# Substitutions in a nanobody designed against cellobiose PTS EIIA

The target is the EIIA component of the cellobiose phosphotransferase system (PTS) from Lactobacillaceae.

Target sequence: MVEDERMQVIMGLIMHGGNAKSQAFQAIQLAKVGDFDGAKAAIAQADQSIKAAHDTQTDMLTKEAQGEHAKVDLYMVHAQDHVMNGITFRDLAVEMIAIYQKITDK

Starting nanobody, numbered sequentially along the chain: DVQLVESGGGLVQAGGSLRLSCAASGFTFSKYILYWGRQAPGKGREWVSGIRPSLGLTAYASSVKGRFTISRDNAKNTLYLQMNNLKPEDTALYYCARKLKGGTGFLTGAYWGQGTQVTVSS

The two are predicted to dock like this:
């Protein structure tokens, strides 16, 4: 993999993970003030960001299965951390939305 | 007729403060989720803050949390935004909004005022 192309993949994964986290945080804020339609839309956006990260990872896993092993260094590990953080944050945001919904229903 | 009229904008030095007001009429003010949003030159509209209809929770975009405070006075049908420690990146047209029932997007799910300009010089 050309170094510039590898860094573009790394930066893309960081961006998609960060976007997912930001969009999930926005969903929590909207749910907090009772805007559950807005919260649902923000989760859908976070899911689109996670899908973009997954598509990038699927390309890498396909190459790995074909014998094209990716270089694993701190940059790639950091990029993966952003993706996993985005996924985890999105899942917790869904639970937080359910809590705010329960509070609103009282 | 629903009306939302923003005021209190102006030119302020970085680190300064402004208090925005939004006078509302034509609807039952106390029953609606209310928002502040902003639009910087050449950028799309950004959600800034929201407040529940009754004595409830407030929420903030991460970029303004700790610096901005949303509040409402139901007796005066007025929404407020206290903006402290202003930064040049806060420069924008600021507008208030009433959330529409069933609306799903920030831009498409709210009735908007015309806005008040805030300019923060460095």

All structures and binding outcomes described here are computed, not measured.

1. Tyr35Leu, Gly50Met and Ala59Trp together are predicted to impair binding severely. In the parent, here the starting design, binder Tyr35 hydrogen-bonds to target Asp35, Gly50 grazes target Val33, and Ala59 rests against target Gln29 and Lys32. Leucine cannot make that hydrogen bond, and the two enlarged side chains may crowd the target helix. The mutant cannot be placed reliably on the target, so both explanations are inferences.

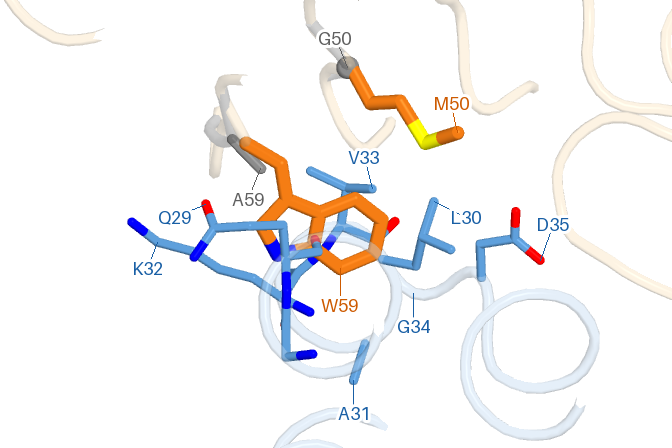
Ala59Trp and Gly50Met laid onto the parent's pose beside target Ile28 to Asp35, with old side chains gray, new ones orange and target residues blue. Each close-up shows one of several predicted models, with close polar atoms joined by dashes; the text goes by what most predictions agree on, which may be fewer bonds.

2. The Gly102His mutant is expected to bind on par with the parent. Glycine and histidine alike only brush target Asp37 from this CDR3 position, so the ring seems to find room but no useful partner. The parent is kept.

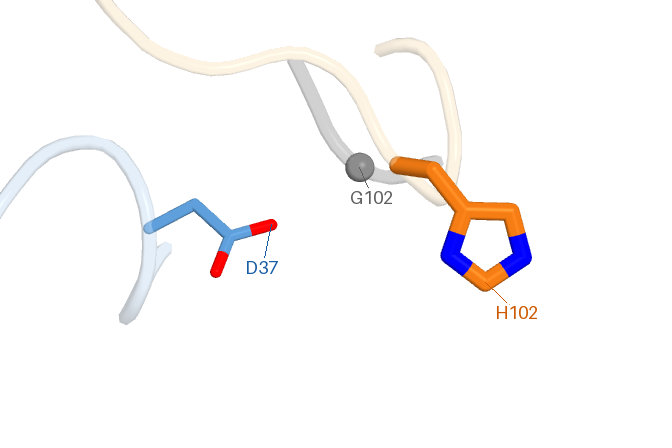
Gly102His beside target Asp37.

3. The sequence containing Ile33Thr, Arg52Tyr and Gly102Ala is predicted to bind far more loosely. In the parent, Ile33 of CDR1 covers target Val33, Gly34 and Asp35, while Arg52 of CDR2 lies against target Val33 and hydrogen-bonds to target Thr104. Threonine offers less nonpolar surface and tyrosine lacks arginine's flexibility, but without a dependable structure no single substitution can be blamed.

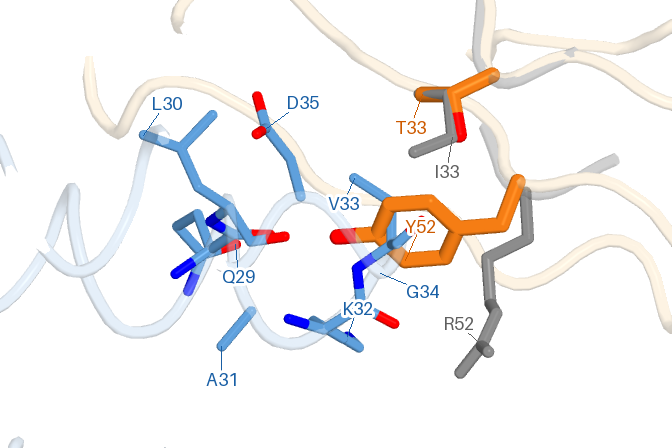
Arg52Tyr and Ile33Thr laid onto the parent's pose, with target Gln29 to Asp35.

4. With Gly50Asn, Arg52Phe and Gly103Trp, computed binding weakens sharply, and no clear binding geometry emerges. Phenylalanine cannot reproduce the hydrogen bond from binder Arg52 to target Thr104. Binder Gly103 skims target Asp35, Asp37 and Gly38, where an indole may not fit, and asparagine adds polar bulk near target Val33.

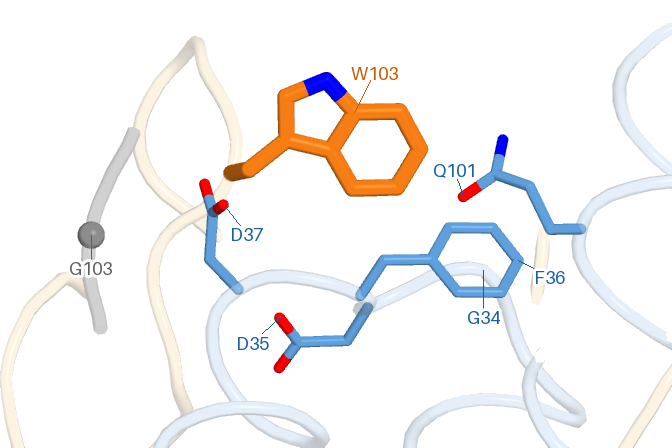
Gly103Trp laid onto the parent's pose, with target Gly34 to Asp37 and Gln101.

5. Carrying Ala59Arg, Gly102Gln and Gly103Arg, the nanobody is predicted to bind much less readily. Arginine at binder position 103 might seem suited to target Asp35 and Asp37, but the one at 59 puts bulk and positive charge where a methyl group met target Gln29 and Lys32. The modelled complex is too uncertain to separate these effects.

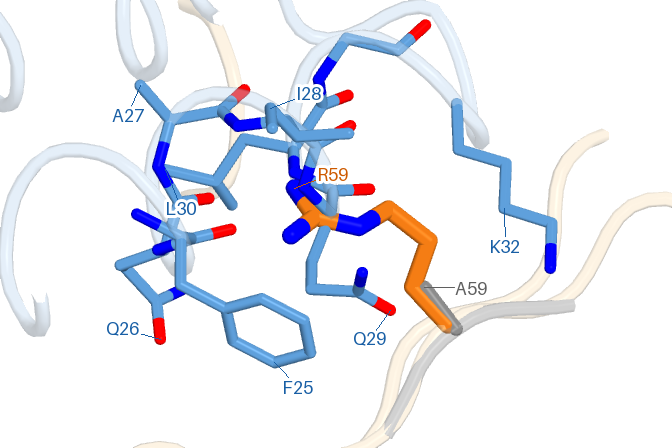
Ala59Arg laid onto the parent's pose, with target Phe25 to Lys32.

6. Thr104Asn makes essentially no difference to predicted binding. The binder's threonine lightly touches target Asp37 and Ala41, and asparagine retains only the touch on Ala41. These glancing contacts apparently contribute little, and the substitution is not retained.

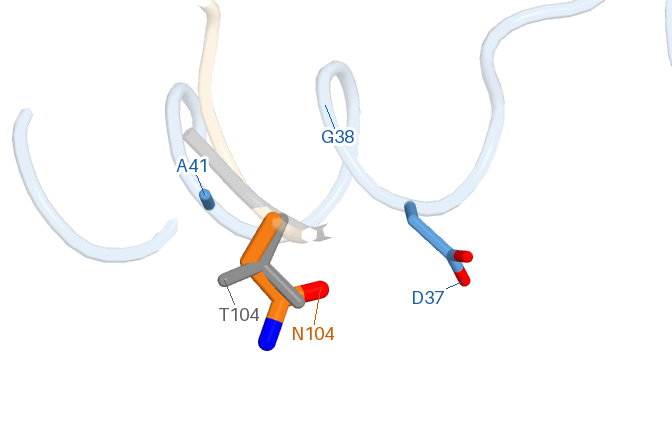
Binder Thr104Asn with target Asp37, Gly38 and Ala41.

7. The Ile33Tyr mutant is expected to show far weaker binding than the parent. Binder Ile33 sits against target Val33, Gly34 and Asp35, where a helix gives way to a loop. This substitution alone leaves the nanobody without a well-defined placement, suggesting that the turn accepts a compact aliphatic group better than a long aromatic one.

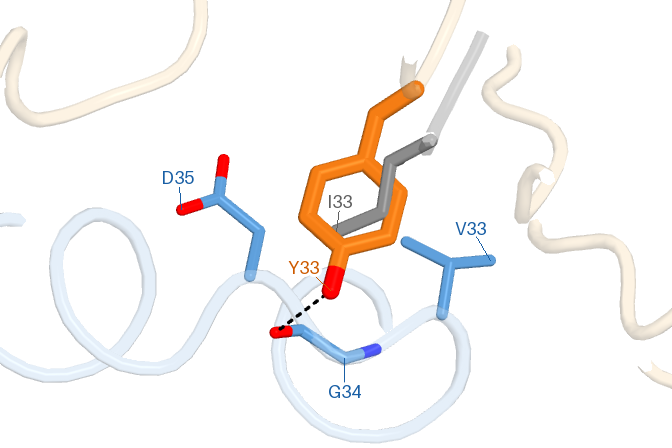
Ile33Tyr with target Val33, Gly34 and Asp35.

8. The sequence containing Tyr35His, Gly50Tyr and Thr104Gln is modelled as binding much more loosely, with no settled orientation. Histidine may fall short of target Asp35, which the parent's Tyr35 reaches with its hydroxyl, and a ring at binder position 50 may collide with target Val33. Thr104Gln seems a less likely cause, since asparagine is tolerated there.

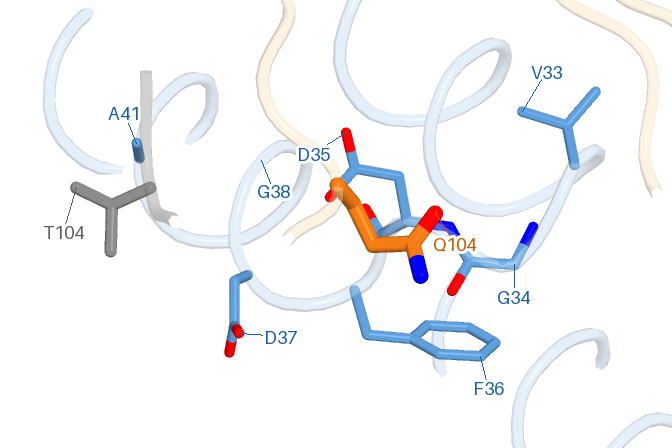
Binder Thr104Gln laid onto the parent's pose, with target Val33 to Gly38 and Ala41.

9. With Gly56Asp, Leu57Arg and Leu100Ile, predicted binding improves, and this mutant becomes the parent. Like leucine, binder Arg57 lies against target Lys32 and Tyr100, but it also hydrogen-bonds to the target's Lys32 backbone and Thr104. Elsewhere, binder Tyr35 gains contact with target Leu30, while binder Arg52 loses its hydrogen bond to target Thr104 and the binder's Tyr60 backbone loses its bond to target Gln29. Binder positions 56 and 100 make no lasting contact before or after, so arginine is a plausible contributor, though its effect is not isolated.

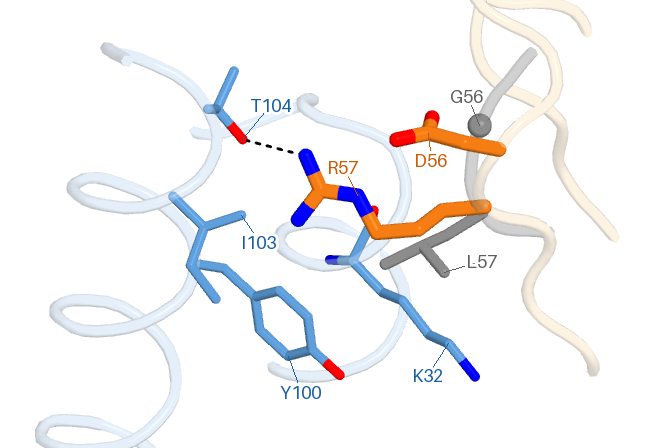
Leu57Arg and Gly56Asp with target Lys32, Tyr100, Ile103 and Thr104.

10. Ile33Phe, Arg52Tyr and Gly103His are computed to impair binding greatly. Binder Ile33 and Arg52 both lean on target Val33, and rigid rings in their place may overfill that region, while histidine adds bulk near target Asp37. No trustworthy complex results, as with Ile33Tyr alone.

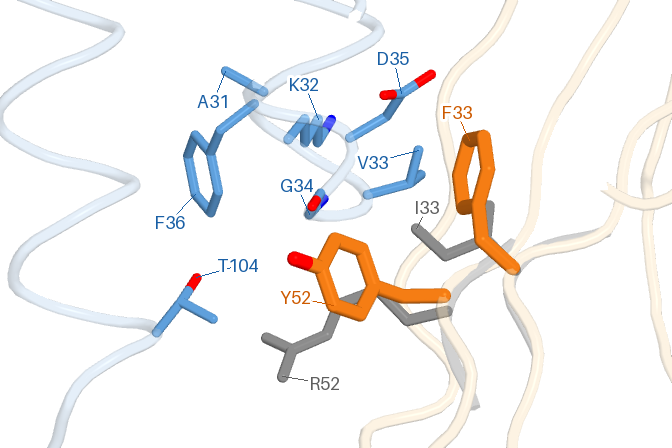
Arg52Tyr and Ile33Phe laid onto the parent's pose, with target Ala31 to Phe36 and Thr104.

11. The Ala59Asn mutant is expected to bind far more weakly than the parent. The methyl group of binder Ala59 nestles against target Gln29 and Lys32, about a helical turn apart. The mutant has no reliable placement, perhaps because even an amide is too large here, or too costly to strip of water.

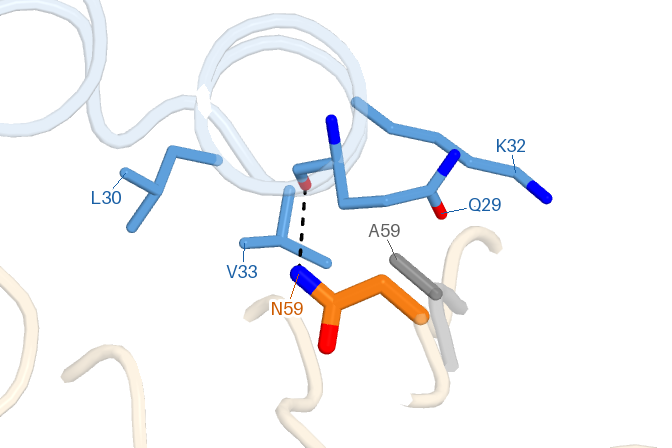
Ala59Asn with target Gln29, Leu30, Lys32 and Val33.

12. The sequence containing Arg57Lys is predicted to bind more loosely. Lysine only grazes target Lys32 and Val33, giving up arginine's packing against target Tyr100 and its hydrogen bonds to the target's Lys32 backbone and Thr104. Both side chains are positive, so arginine's advantage probably lies in its reach and its flat guanidinium group, rich in hydrogen-bond donors. Arg57 stays.

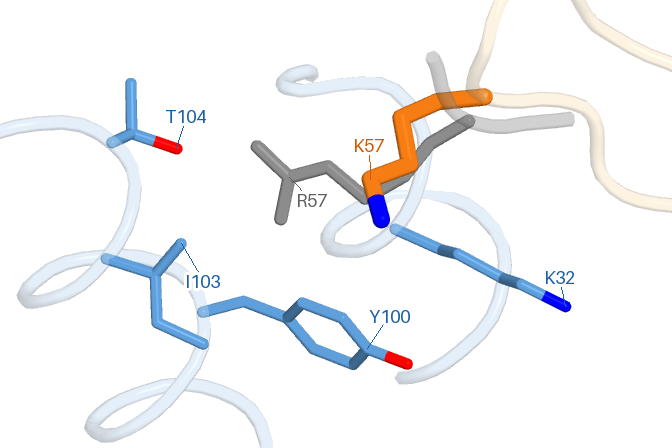
Arg57Lys with target Lys32, Tyr100, Ile103 and Thr104.

13. Given Phe106Trp, the nanobody is predicted to bind more readily. Phenylalanine at this CDR3 position has no persistent contact with the target, whereas tryptophan settles against target Gln26 and Leu30. The larger ring appears to span a gap and cover nonpolar surface on the helix. This mutant becomes the parent.

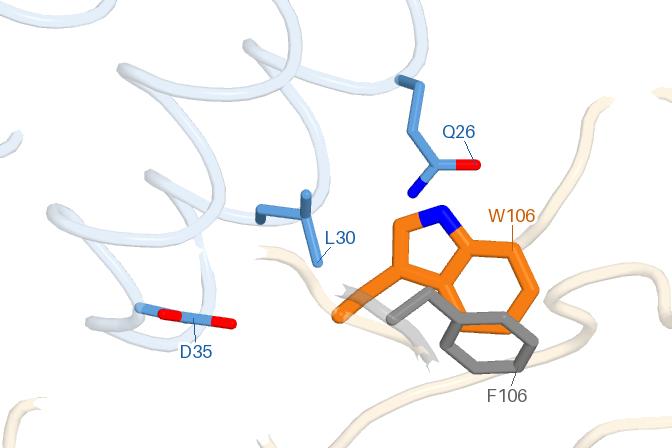
Phe106Trp with target Gln26, Leu30 and Asp35.

14. Lys31Asp leaves computed binding about where it was. Neither side chain engages the target from this CDR1 position, which probably explains why even a charge reversal has so little effect. The parent keeps its lysine.

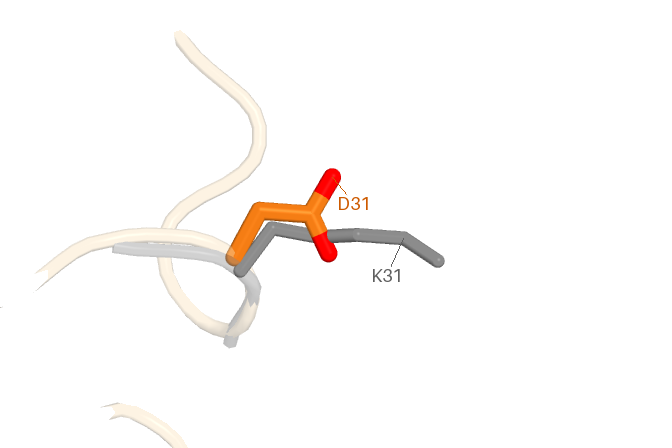
Lys31Asp, with no target residue near enough to be drawn.

15. The Leu34Met mutant is expected to bind about as well as the parent. Although it lies between the binder's contact residues Ile33 and Tyr35, position 34 makes no sustained contact in either form, presumably because it faces into the nanobody. Leucine is retained.

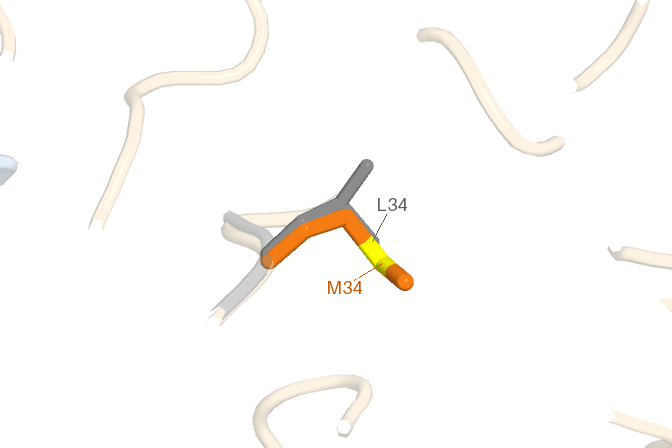
Leu34Met, with no target residue near enough to be drawn.

16. The sequence containing Gly50Val, Ile51Trp and Trp106Leu is modelled as binding far more loosely. Leucine may be too short to reach target Gln26 and Leu30 as tryptophan does, and the other substitutions enlarge residues that already brush target Val33. The mutant's position on the target is unresolved, so lost contact cannot be distinguished from crowding.

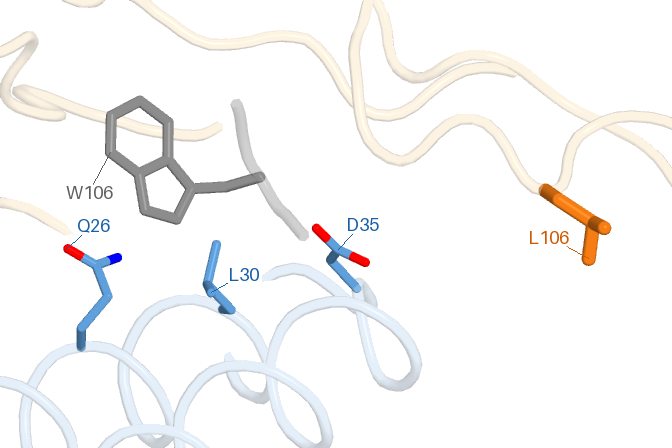
Trp106Leu laid onto the parent's pose, with target Gln26, Leu30 and Asp35.

17. With Arg52Asn, Leu55Gly and Gly105Asn, predicted binding improves, and all three pass into the parent. Binder Asn52 keeps the contact with target Val33, and position 55 stays out of the interface. Binder Asn105 skims target Ala41 and Gln45, where glycine skimmed target Asp37, Gly38 and Ala41. Packing is lost between binder Tyr35 and target Asp35, and between binder Arg57 and target Tyr100. These contacts do not explain the gain.

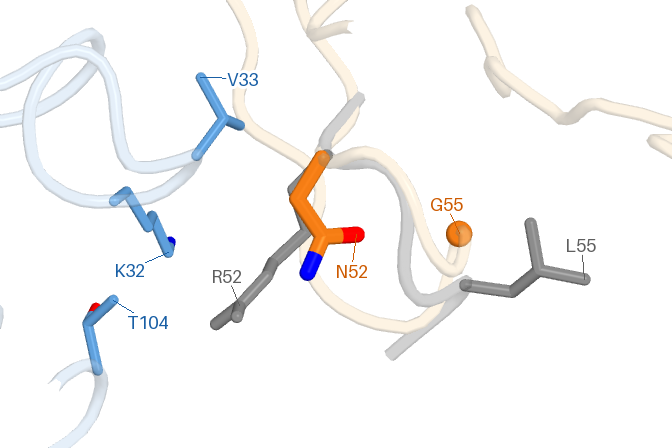
Arg52Asn and Leu55Gly with target Lys32, Val33 and Thr104.

18. Bearing Gly55Leu, Gly103Ala and Trp106Phe, the nanobody is predicted to bind much less readily. The return to phenylalanine removes the contact with target Leu30. Binder Leu55 finds no steady partner, and Ala103 brushes target Asp35, Asp37 and Gly38 just as glycine does. New packing of binder Thr104 against target Asp37 and Ala41 does not compensate. Losing tryptophan probably accounts for part of the decline, given mutant 13, and alanine may also restrict the shape of CDR3.

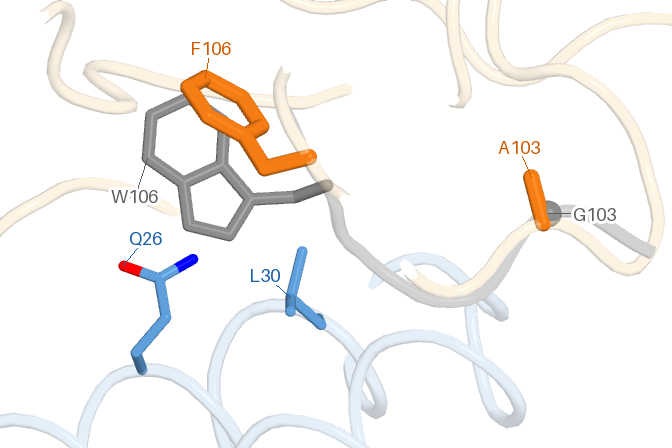
Gly103Ala and Trp106Phe with target Gln26 and Leu30.

19. Gly50Arg, Thr58Ala and Gly103Asn are predicted to impair binding severely, leaving no dependable structure. In the parent these positions make only light contact: Gly50 with target Val33, Thr58 with target Lys32 and Val33, and Gly103 around target Asp37. The glycines may matter for the room or backbone freedom they provide, although their separate roles are untested.

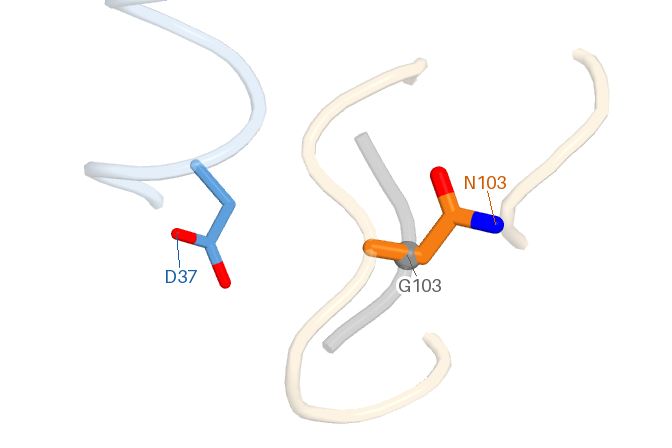
Gly103Asn laid onto the parent's pose, with target Asp37.

The best design overall is mutant 17, which is predicted to bind far better than the starting nanobody and has a confidently modelled interface. It carries Arg52Asn, Leu55Gly, Gly56Asp, Leu57Arg, Leu100Ile, Gly105Asn and Phe106Trp.

Final sequence: DVQLVESGGGLVQAGGSLRLSCAASGFTFSKYILYWGRQAPGKGREWVSGINPSGDRTAYASSVKGRFTISRDNAKNTLYLQMNNLKPEDTALYYCARKIKGGTNWLTGAYWGQGTQVTVSS

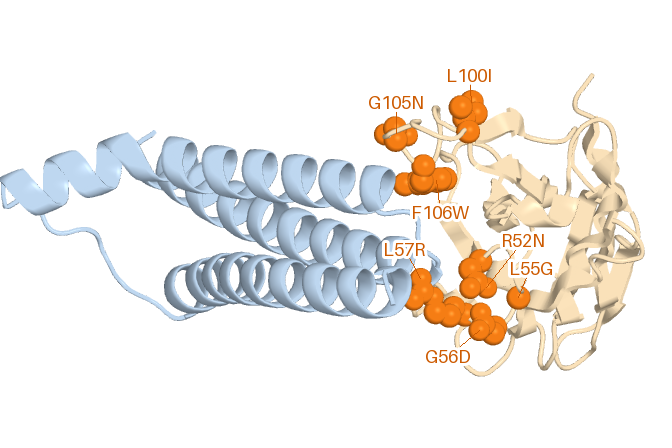
The final complex, with the target pale blue, the binder pale orange and side chains that differ from the start as orange spheres.

The predictions favor a binder that fits closely along the target helix from Phe25 to Val33 and the Gly34–Asp35 loop that follows. At binder position 57 they prefer arginine, which hydrogen-bonds to the target's Lys32 backbone and Thr104; the charge of lysine is not enough. At binder position 106 they prefer tryptophan, which reaches target Leu30 where phenylalanine does not. Binder position 33 suits a compact aliphatic residue such as isoleucine, and position 59 a small one such as alanine. The favored interface also keeps a hydrogen bond from binder Tyr35 and a salt bridge from binder Lys99 to target Asp35, with the binder's framework Trp47 against target Gln26, Gln29 and Leu30, although none of these is tested individually.

The predictions mostly disfavor added bulk where the two proteins already meet. Ile33Tyr and Ala59Asn are each very costly alone. Every mutant that replaces binder Gly50 or Gly103, or puts an aromatic ring at binder position 52, also fares much worse, though always alongside other substitutions. Single substitutions at binder positions 31, 34, 102 and 104, where contact is faint or absent, change little. The favored approach is to keep small residues at the close contacts and use long side chains where they can reach additional target surface or hydrogen-bond partners.